# A minibinder on the strand edge of a deaminase

The surface covered here, on a deaminase from Streptosporangiales, consists of the edge of a β-sheet and the helices and loops around it. A 90-residue minibinder pairs its third strand with that edge and lays its second and third helices on either side. All structures and binding changes below come from computation, not experiment.

Target sequence: MATAVAEMMSLDGFVAGPADEVEHLFGWYGNGDVAVPAPGSPVTFRTSEASAGHLRDLIENIAAVVSGRRMFESAVSQAKAVAGDGIVGVGGASIAQQCLNAGLLDEIRVNLVPVLLGGGIRFFDNLAVAPAPLRGPRVIEGKGVTHLYYRVSSPA

Starting binder: MKELIKKFKEVAGKYLLRTQLKEDAVLFIIYPNIPDEKLEKEIEKYLKLIITEAFKEGKRIFIVFQDEDETEEEVEKHNPDIPLFFKKEN

In silico complex, binder last:
Amino acid sequence: MATAVAEMMSLDGFVAGPADEVEHLFGWYGNGDVAVPAPGSPVTFRTSEASAGHLRDLIENIAAVVSGRRMFESAVSQAKAVAGDGIVGVGGASIAQQCLNAGLLDEIRVNLVPVLLGGGIRFFDNLAVAPAPLRGPRVIEGKGVTHLYYRVSSPA
Amino acid sequence: MKELIKKFKEVAGKYLLRTQLKEDAVLFIIYPNIPDEKLEKEIEKYLKLIITEAFKEGKRIFIVFQDEDETEEEVEKHNPDIPLFFKKEN
């Protein structure tokens, strides 16, 4: 299952400010008391209990990550074929847009932060297949963040 | 897995920027702007084989397509999974 994660997004749809600033978006990774250690890293998140559940689900179910500004579609397709129900994370706005346009994207997760940036880098822009209807969301309310899980609809 | 990675390095040459193999994960950083179409297809062939083999071995698979205008610092900033799962090799 190919999942795009907007790891942090403002209410007005930006994942970074105009100079790639992210400091207004990432507070929820450190604003709680529940430790979430990352595999193979000294980094430990400290979040609310709800956000910890969200992060553990992602970390435990990730089978592959394909990221960058460009992709080989065959790499994503092959990872989906072997991962089955496991998560194939597609990292970054550009590759997520390319996967959506190619009909490869199955899920979008948004960590929505209660801030207006007024400009910056959009997670979804230049869509070839818009409007693209989504199913959901499934909602998990964290501390200073709302976790939104959308399914990408397949045309019948 | 080690033999398949060795063959992939030989084929991909300068377009394979980084390889890191761990017990539970594997990382590839690839320069995707490959003007030789035959070489691009050969690299895609090896990527498919590597993805399949890594999954059979129970390894998590990380593939990063690094652009020509990205620095190493920008790649890590834009791909936070790299420092979470892989320490940089000396």

Each variant is compared with the template, the best design so far.

## The third helix

The first variant changes binder Asp81 to Phe and Pro83 to Arg. Asp81 lies near the like charge of target Glu7, and Pro83 grazes target Ser41. Computed binding goes up, and this becomes the template. Phe81 settles among the target's Val5, Leu58, Ile62, Val65, Gly89 and Gly91, while Arg83 forms a salt bridge with its Glu7. Nonpolar burial and relief of repulsion may both contribute.

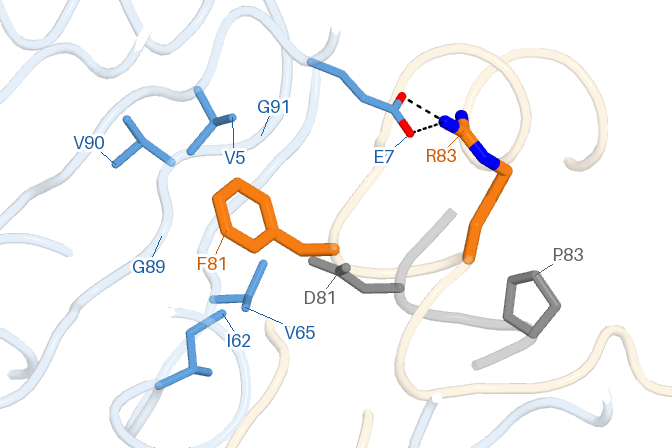
Binder Asp81 to Phe and Pro83 to Arg, with old side chains gray, new ones orange, and target residues, including Val5, Glu7, Ile62 and Val65, blue. Only one of the repeated predictions is pictured each time, with dashes for its possible hydrogen bonds; some don't hold up in repeat predictions, and the text doesn't count them.

## The flanking helices

Next come Ile51 to Met, Lys77 to Gln and Phe85 to Leu. On the target, Ile51 touches Ala75, Gln78 and Ala79, Lys77 pairs with Asp20, and Phe85 meets Pro39, Ile59 and Ile62. The variant scores above the template and replaces it. Met51 gives up target Ala75, which binder Phe65 now reaches, and Gln77 and Leu85 make only glancing contact. These changes do not readily explain the gain.

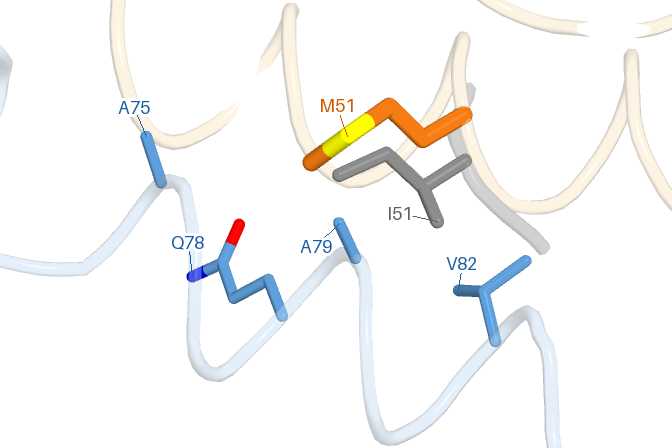
Binder Ile51 to Met beside target Ala75, Gln78 and Ala79.

Another variant combines Met51 to Ile, Ile82 to Leu and Leu85 to Phe. Met51 rests on target Gln78 and Ala79, Ile82 has no lasting contact, and Leu85 skims the target's Pro39 loop. Predicted affinity is lower. Ile51 regains target Ala75 and Phe85 its earlier partners, while Leu82 stays unengaged. Added contacts evidently need not mean a better fit.

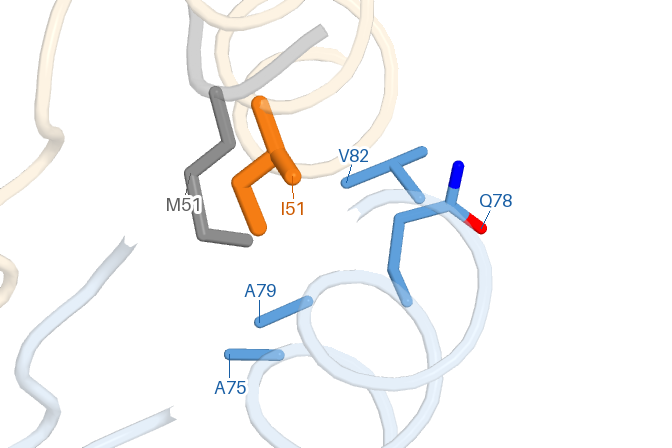
Binder Met51 to Ile beside target Ala75, Gln78 and Val82.

Met51 to Ile and Leu85 to Phe are then joined by Ile61 to Leu, at a strand residue that touches target Ala64. This variant scores far below the template. Leu61 keeps its backbone hydrogen bonds but leaves Ala64, and binder Ile34 and Phe65 lose target Phe72 and Ala75, respectively. Looser packing may contribute, though the size of the drop is unexplained.

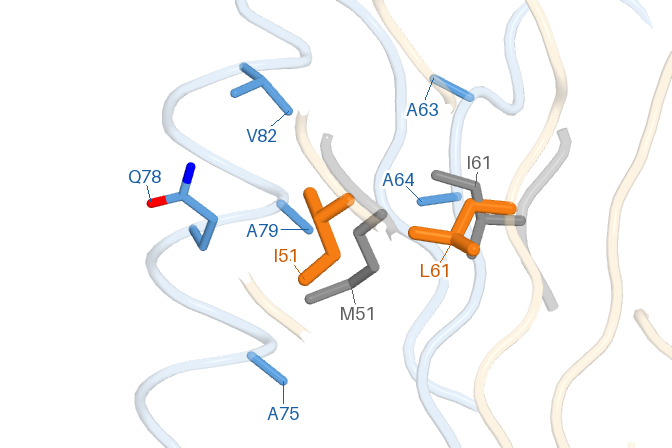
Binder Met51 to Ile and Ile61 to Leu near target Ala64, Ala75 and Gln78.

Glu44 to Asn, Val64 to Tyr and Gln77 to Leu follow. On the target, Glu44 touches Phe72 and hydrogen-bonds to Ser74, Val64 brushes Ser67, and Gln77 brushes Asp20. Computed binding goes down sharply. Asn44 keeps both partners, Leu77 has none, and Tyr64 presses on target Ser67 and Gly68. Binder Asn79 loses its hydrogen bond to that serine, suggesting that the new ring crowds the strand edge.

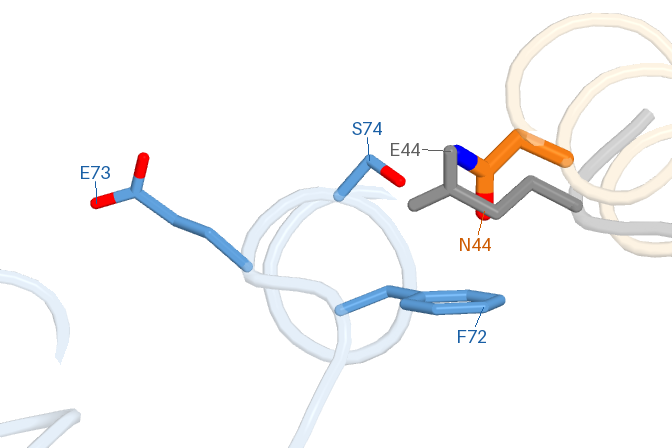
Binder Glu44 to Asn beside target Phe72 and Ser74.

## The paired strand

Ile63 to Tyr, Phe65 to Met and Phe81 to Tyr are tried together. On the target, Ile63 pairs with the backbone of Val65 and Ser67, Phe65 nestles among Val66, Arg70, Met71, Phe72 and Ala75, and Phe81 touches Val65. The variant is much less likely to bind, by the model. Strand pairing survives and Tyr81 hydrogen-bonds to target Ser67, but Met65 packs only against target Val66 and Phe72. A flexible chain probably fills this pocket less well than a ring.

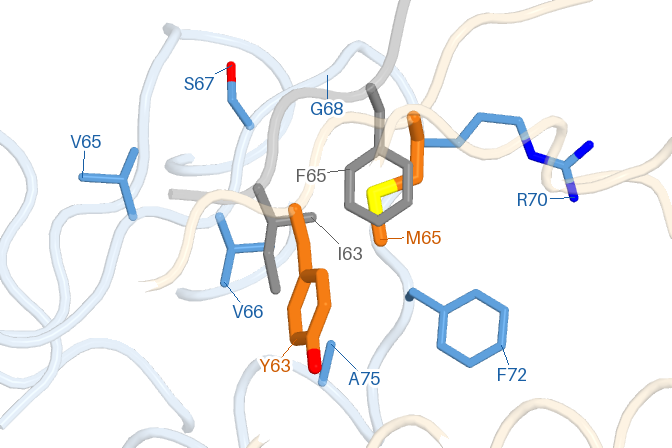
Binder Phe65 to Met and Ile63 to Tyr near target Val66, Arg70 and Phe72.

The same two strand residues next turn polar, with Ile63 to Ser and Phe65 to Asp. The pair is predicted to be strongly deleterious. Asp65 abandons the pocket for target Gly68 and the Arg69 backbone, and binder Ile61 loses its hydrogen bond to target Ala63. Small polar residues likely leave nonpolar surface uncovered and support the strand poorly.

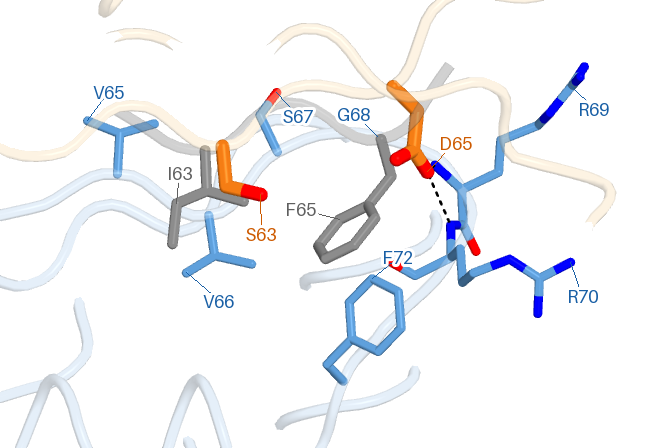
Binder Phe65 to Asp and Ile63 to Ser near target Val66, Gly68 and Arg69.

Met51 to Ile, Ile61 to Leu and Phe65 to Leu alter the contacts with target Gln78, Ala64 and the Phe72 pocket, respectively. Predicted affinity is far lower. Ile51 adds target Ala75 and Leu61 holds Ala64, but Leu65 packs only on target Met71 and Phe72, and several binder neighbours let go of Phe72. Leucine seems too small for the pocket.

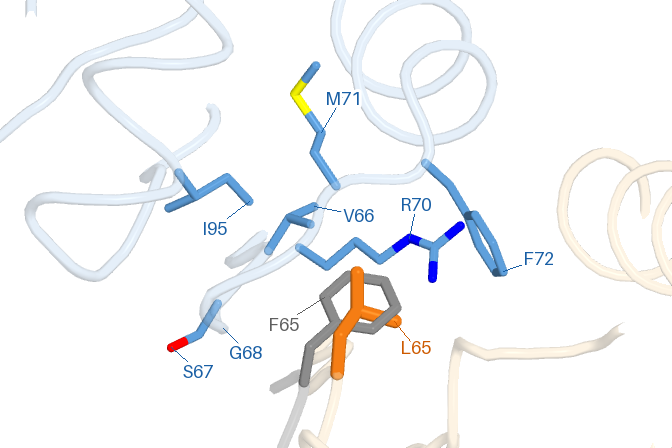
Binder Phe65 to Leu among target Val66, Arg70, Met71 and Phe72.

Ile61 to Leu, beside target Ala64, is then paired with Ile82 to Leu, at a residue with no regular partner. The combination is predicted to be neutral, and the template stays. Leu61 loses Ala64 but keeps its backbone bonds, and Leu82 grazes target Gly40. The Ala64 contact thus looks dispensable here.

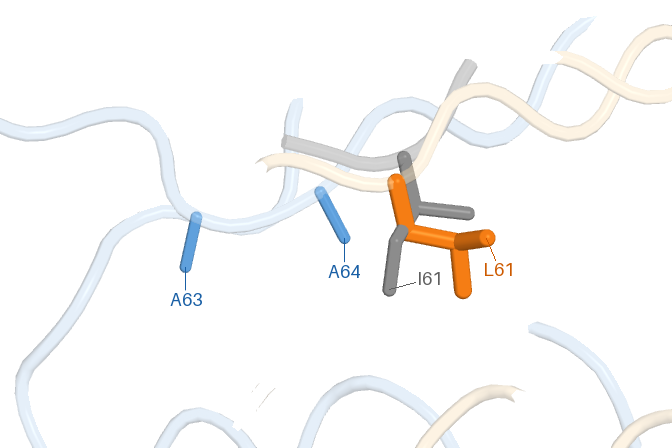
Binder Ile61 to Leu beside target Ala63 and Ala64.

Lys48 to Ala, at a residue lying on target Gln78, now accompanies Ile61 to Leu on the strand and Phe65 to Leu in the pocket. Computed binding goes down steeply. Ala48 still reaches Gln78, whereas Leu65 misses target Val66, Arg70 and Ala75. Since Leu61 is tolerated in the previous variant, the missing ring is the likeliest cause.

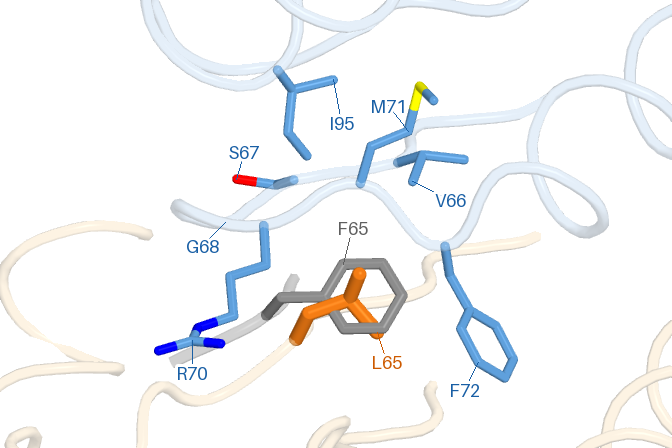
Binder Phe65 to Leu beside target Val66, Met71 and Phe72.

## The rim of the interface

Glu40 to Ile, Lys48 to Asn and Leu84 to Gln change residues that touch target Phe72, Gln78 and Val43, respectively. The variant scores level with the template and is not kept. Asn48 retains its partner, Gln84 shifts to target Gly40 and Ser41, and Ile40 and several neighbours leave Phe72. These outer contacts appear negotiable.

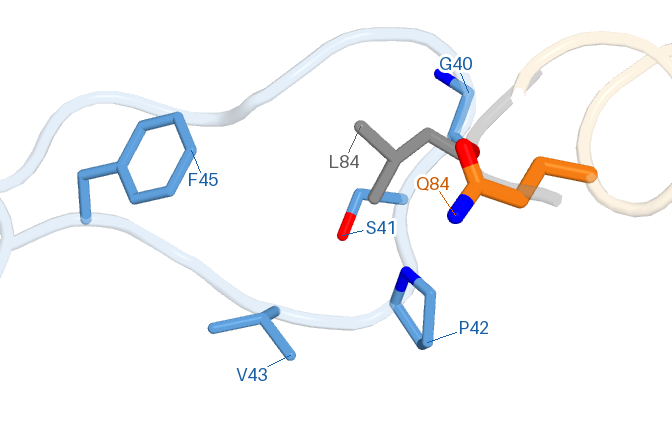
Binder Leu84 to Gln near target Gly40, Ser41 and Val43.

Then come Lys59 to Arg, Arg60 to Lys and Leu85 to Phe. On the target, Lys59 skims Ala63, Arg60 lies on Ile62, and Leu85 skims the Pro39 loop. By the model, this variant is less likely to bind. Arg59 changes little, Lys60 hydrogen-bonds to the backbone of target Ile59 and Ile62, and Phe85 packs on both. The contacts offer no clear reason for the decline.

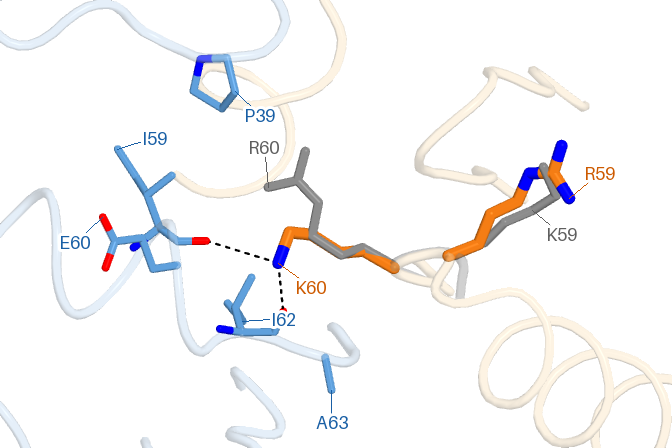
Binder Arg60 to Lys and Lys59 to Arg near target Ile59, Ile62 and Ala63.

Met51 to Ile and Leu85 to Phe, beside target Gln78 and Pro39 respectively, are combined with Pro80 to Phe, at a residue that grazes target Glu7. The set is predicted to be beneficial and becomes the template. On the target, Phe80 covers Val5, Glu7 and Leu58, Ile51 regains Ala75, and Phe85 meets Ile59 and Ile62. Ile51 and Phe85 appear together in earlier losing variants, so the added nonpolar burial by Phe80 is the probable source, although it is never tested alone.

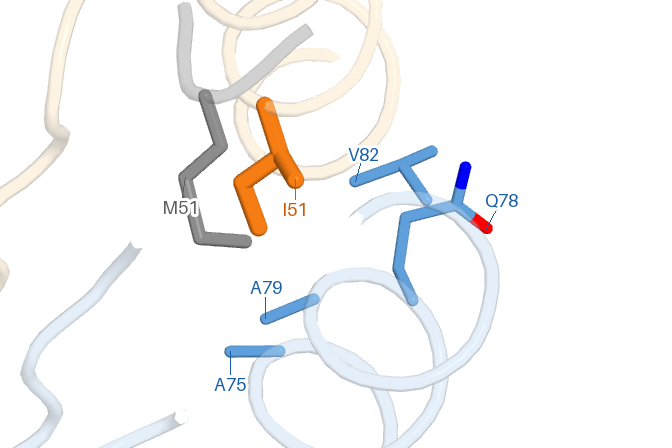
Binder Met51 to Ile against target Ala75, Gln78 and Ala79.

## The strand and its neighbours

Leu47 to Val shortens a residue that brushes target Phe72 and Ala75, and Phe62 to Leu replaces a ring on target Val65. Predicted affinity is lower. Val47 only grazes Ala75 and Leu62 keeps Val65, but binder Phe80 loses target Val5, and binder His78 loses target Gly68 and Arg69. The smaller side chains may let the third helix shift.

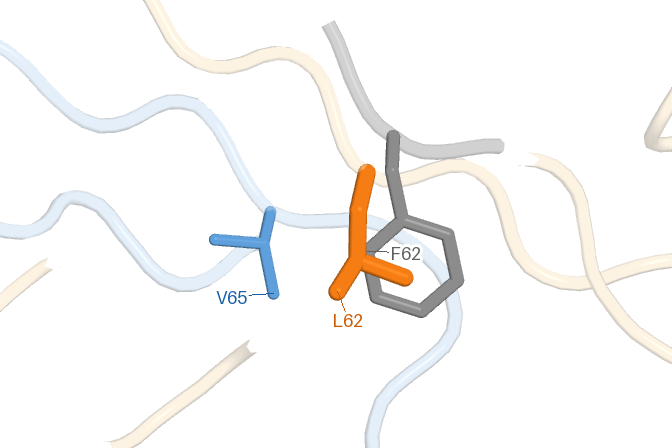
Binder Phe62 to Leu beside target Val65.

Ile61 to Val, Phe65 to Leu and Phe85 to Met replace residues touching, respectively, target Ala64, the Phe72 pocket, and target Ile59 and Ile62. The variant scores far below the template. Met85 keeps its partners, but Val61 leaves Ala64 and Leu65 loses target Val66 and Arg70, again suggesting an underfilled pocket.

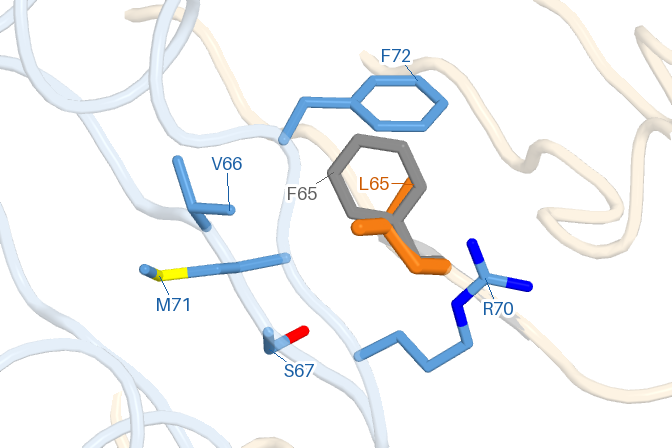
Binder Phe65 to Leu among target Val66, Arg70, Met71 and Phe72.

## The whole interface

The best design carries Lys77 to Gln, Pro80 to Phe, Asp81 to Phe and Pro83 to Arg, with Ile51 and Phe85 restored. It scores far above the starting binder, and its interface is predicted with confidence.

Final binder: MKELIKKFKEVAGKYLLRTQLKEDAVLFIIYPNIPDEKLEKEIEKYLKLIITEAFKEGKRIFIVFQDEDETEEEVEQHNFFIRLFFKKEN

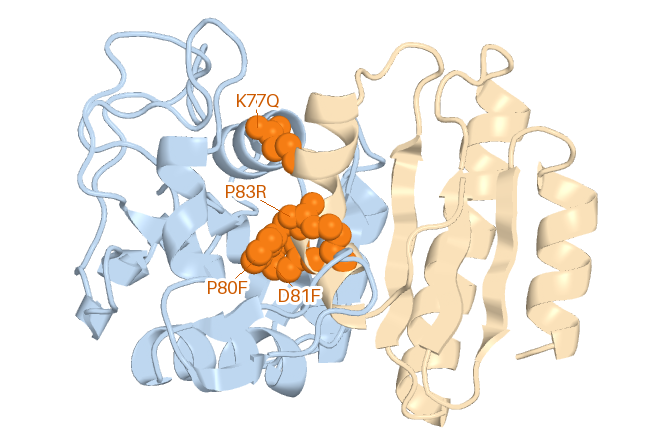
The final complex, with the target pale blue, the binder pale orange, and side chains that differ from the start as orange spheres.

The predictions favor a binder strand that pairs, through positions 61, 63 and 65, with target Ala63, Val65 and Ser67. Binder Phe65 belongs in the pocket of target Val66, Arg70, Met71 and Phe72: every variant replacing it scores far lower, though each also carries other edits. Phenylalanines at binder positions 80 and 81 suit the nonpolar patch around target Val5, and Arg83 complements target Glu7. Position 51 takes a nonpolar side chain against the target helix, while 40, 48 and 84 appear permissive.

The predictions argue against an acid near target Glu7 and, more tentatively, against smaller side chains at binder positions 47 and 62, Tyr or Ser at 63, and a bulky ring at 64.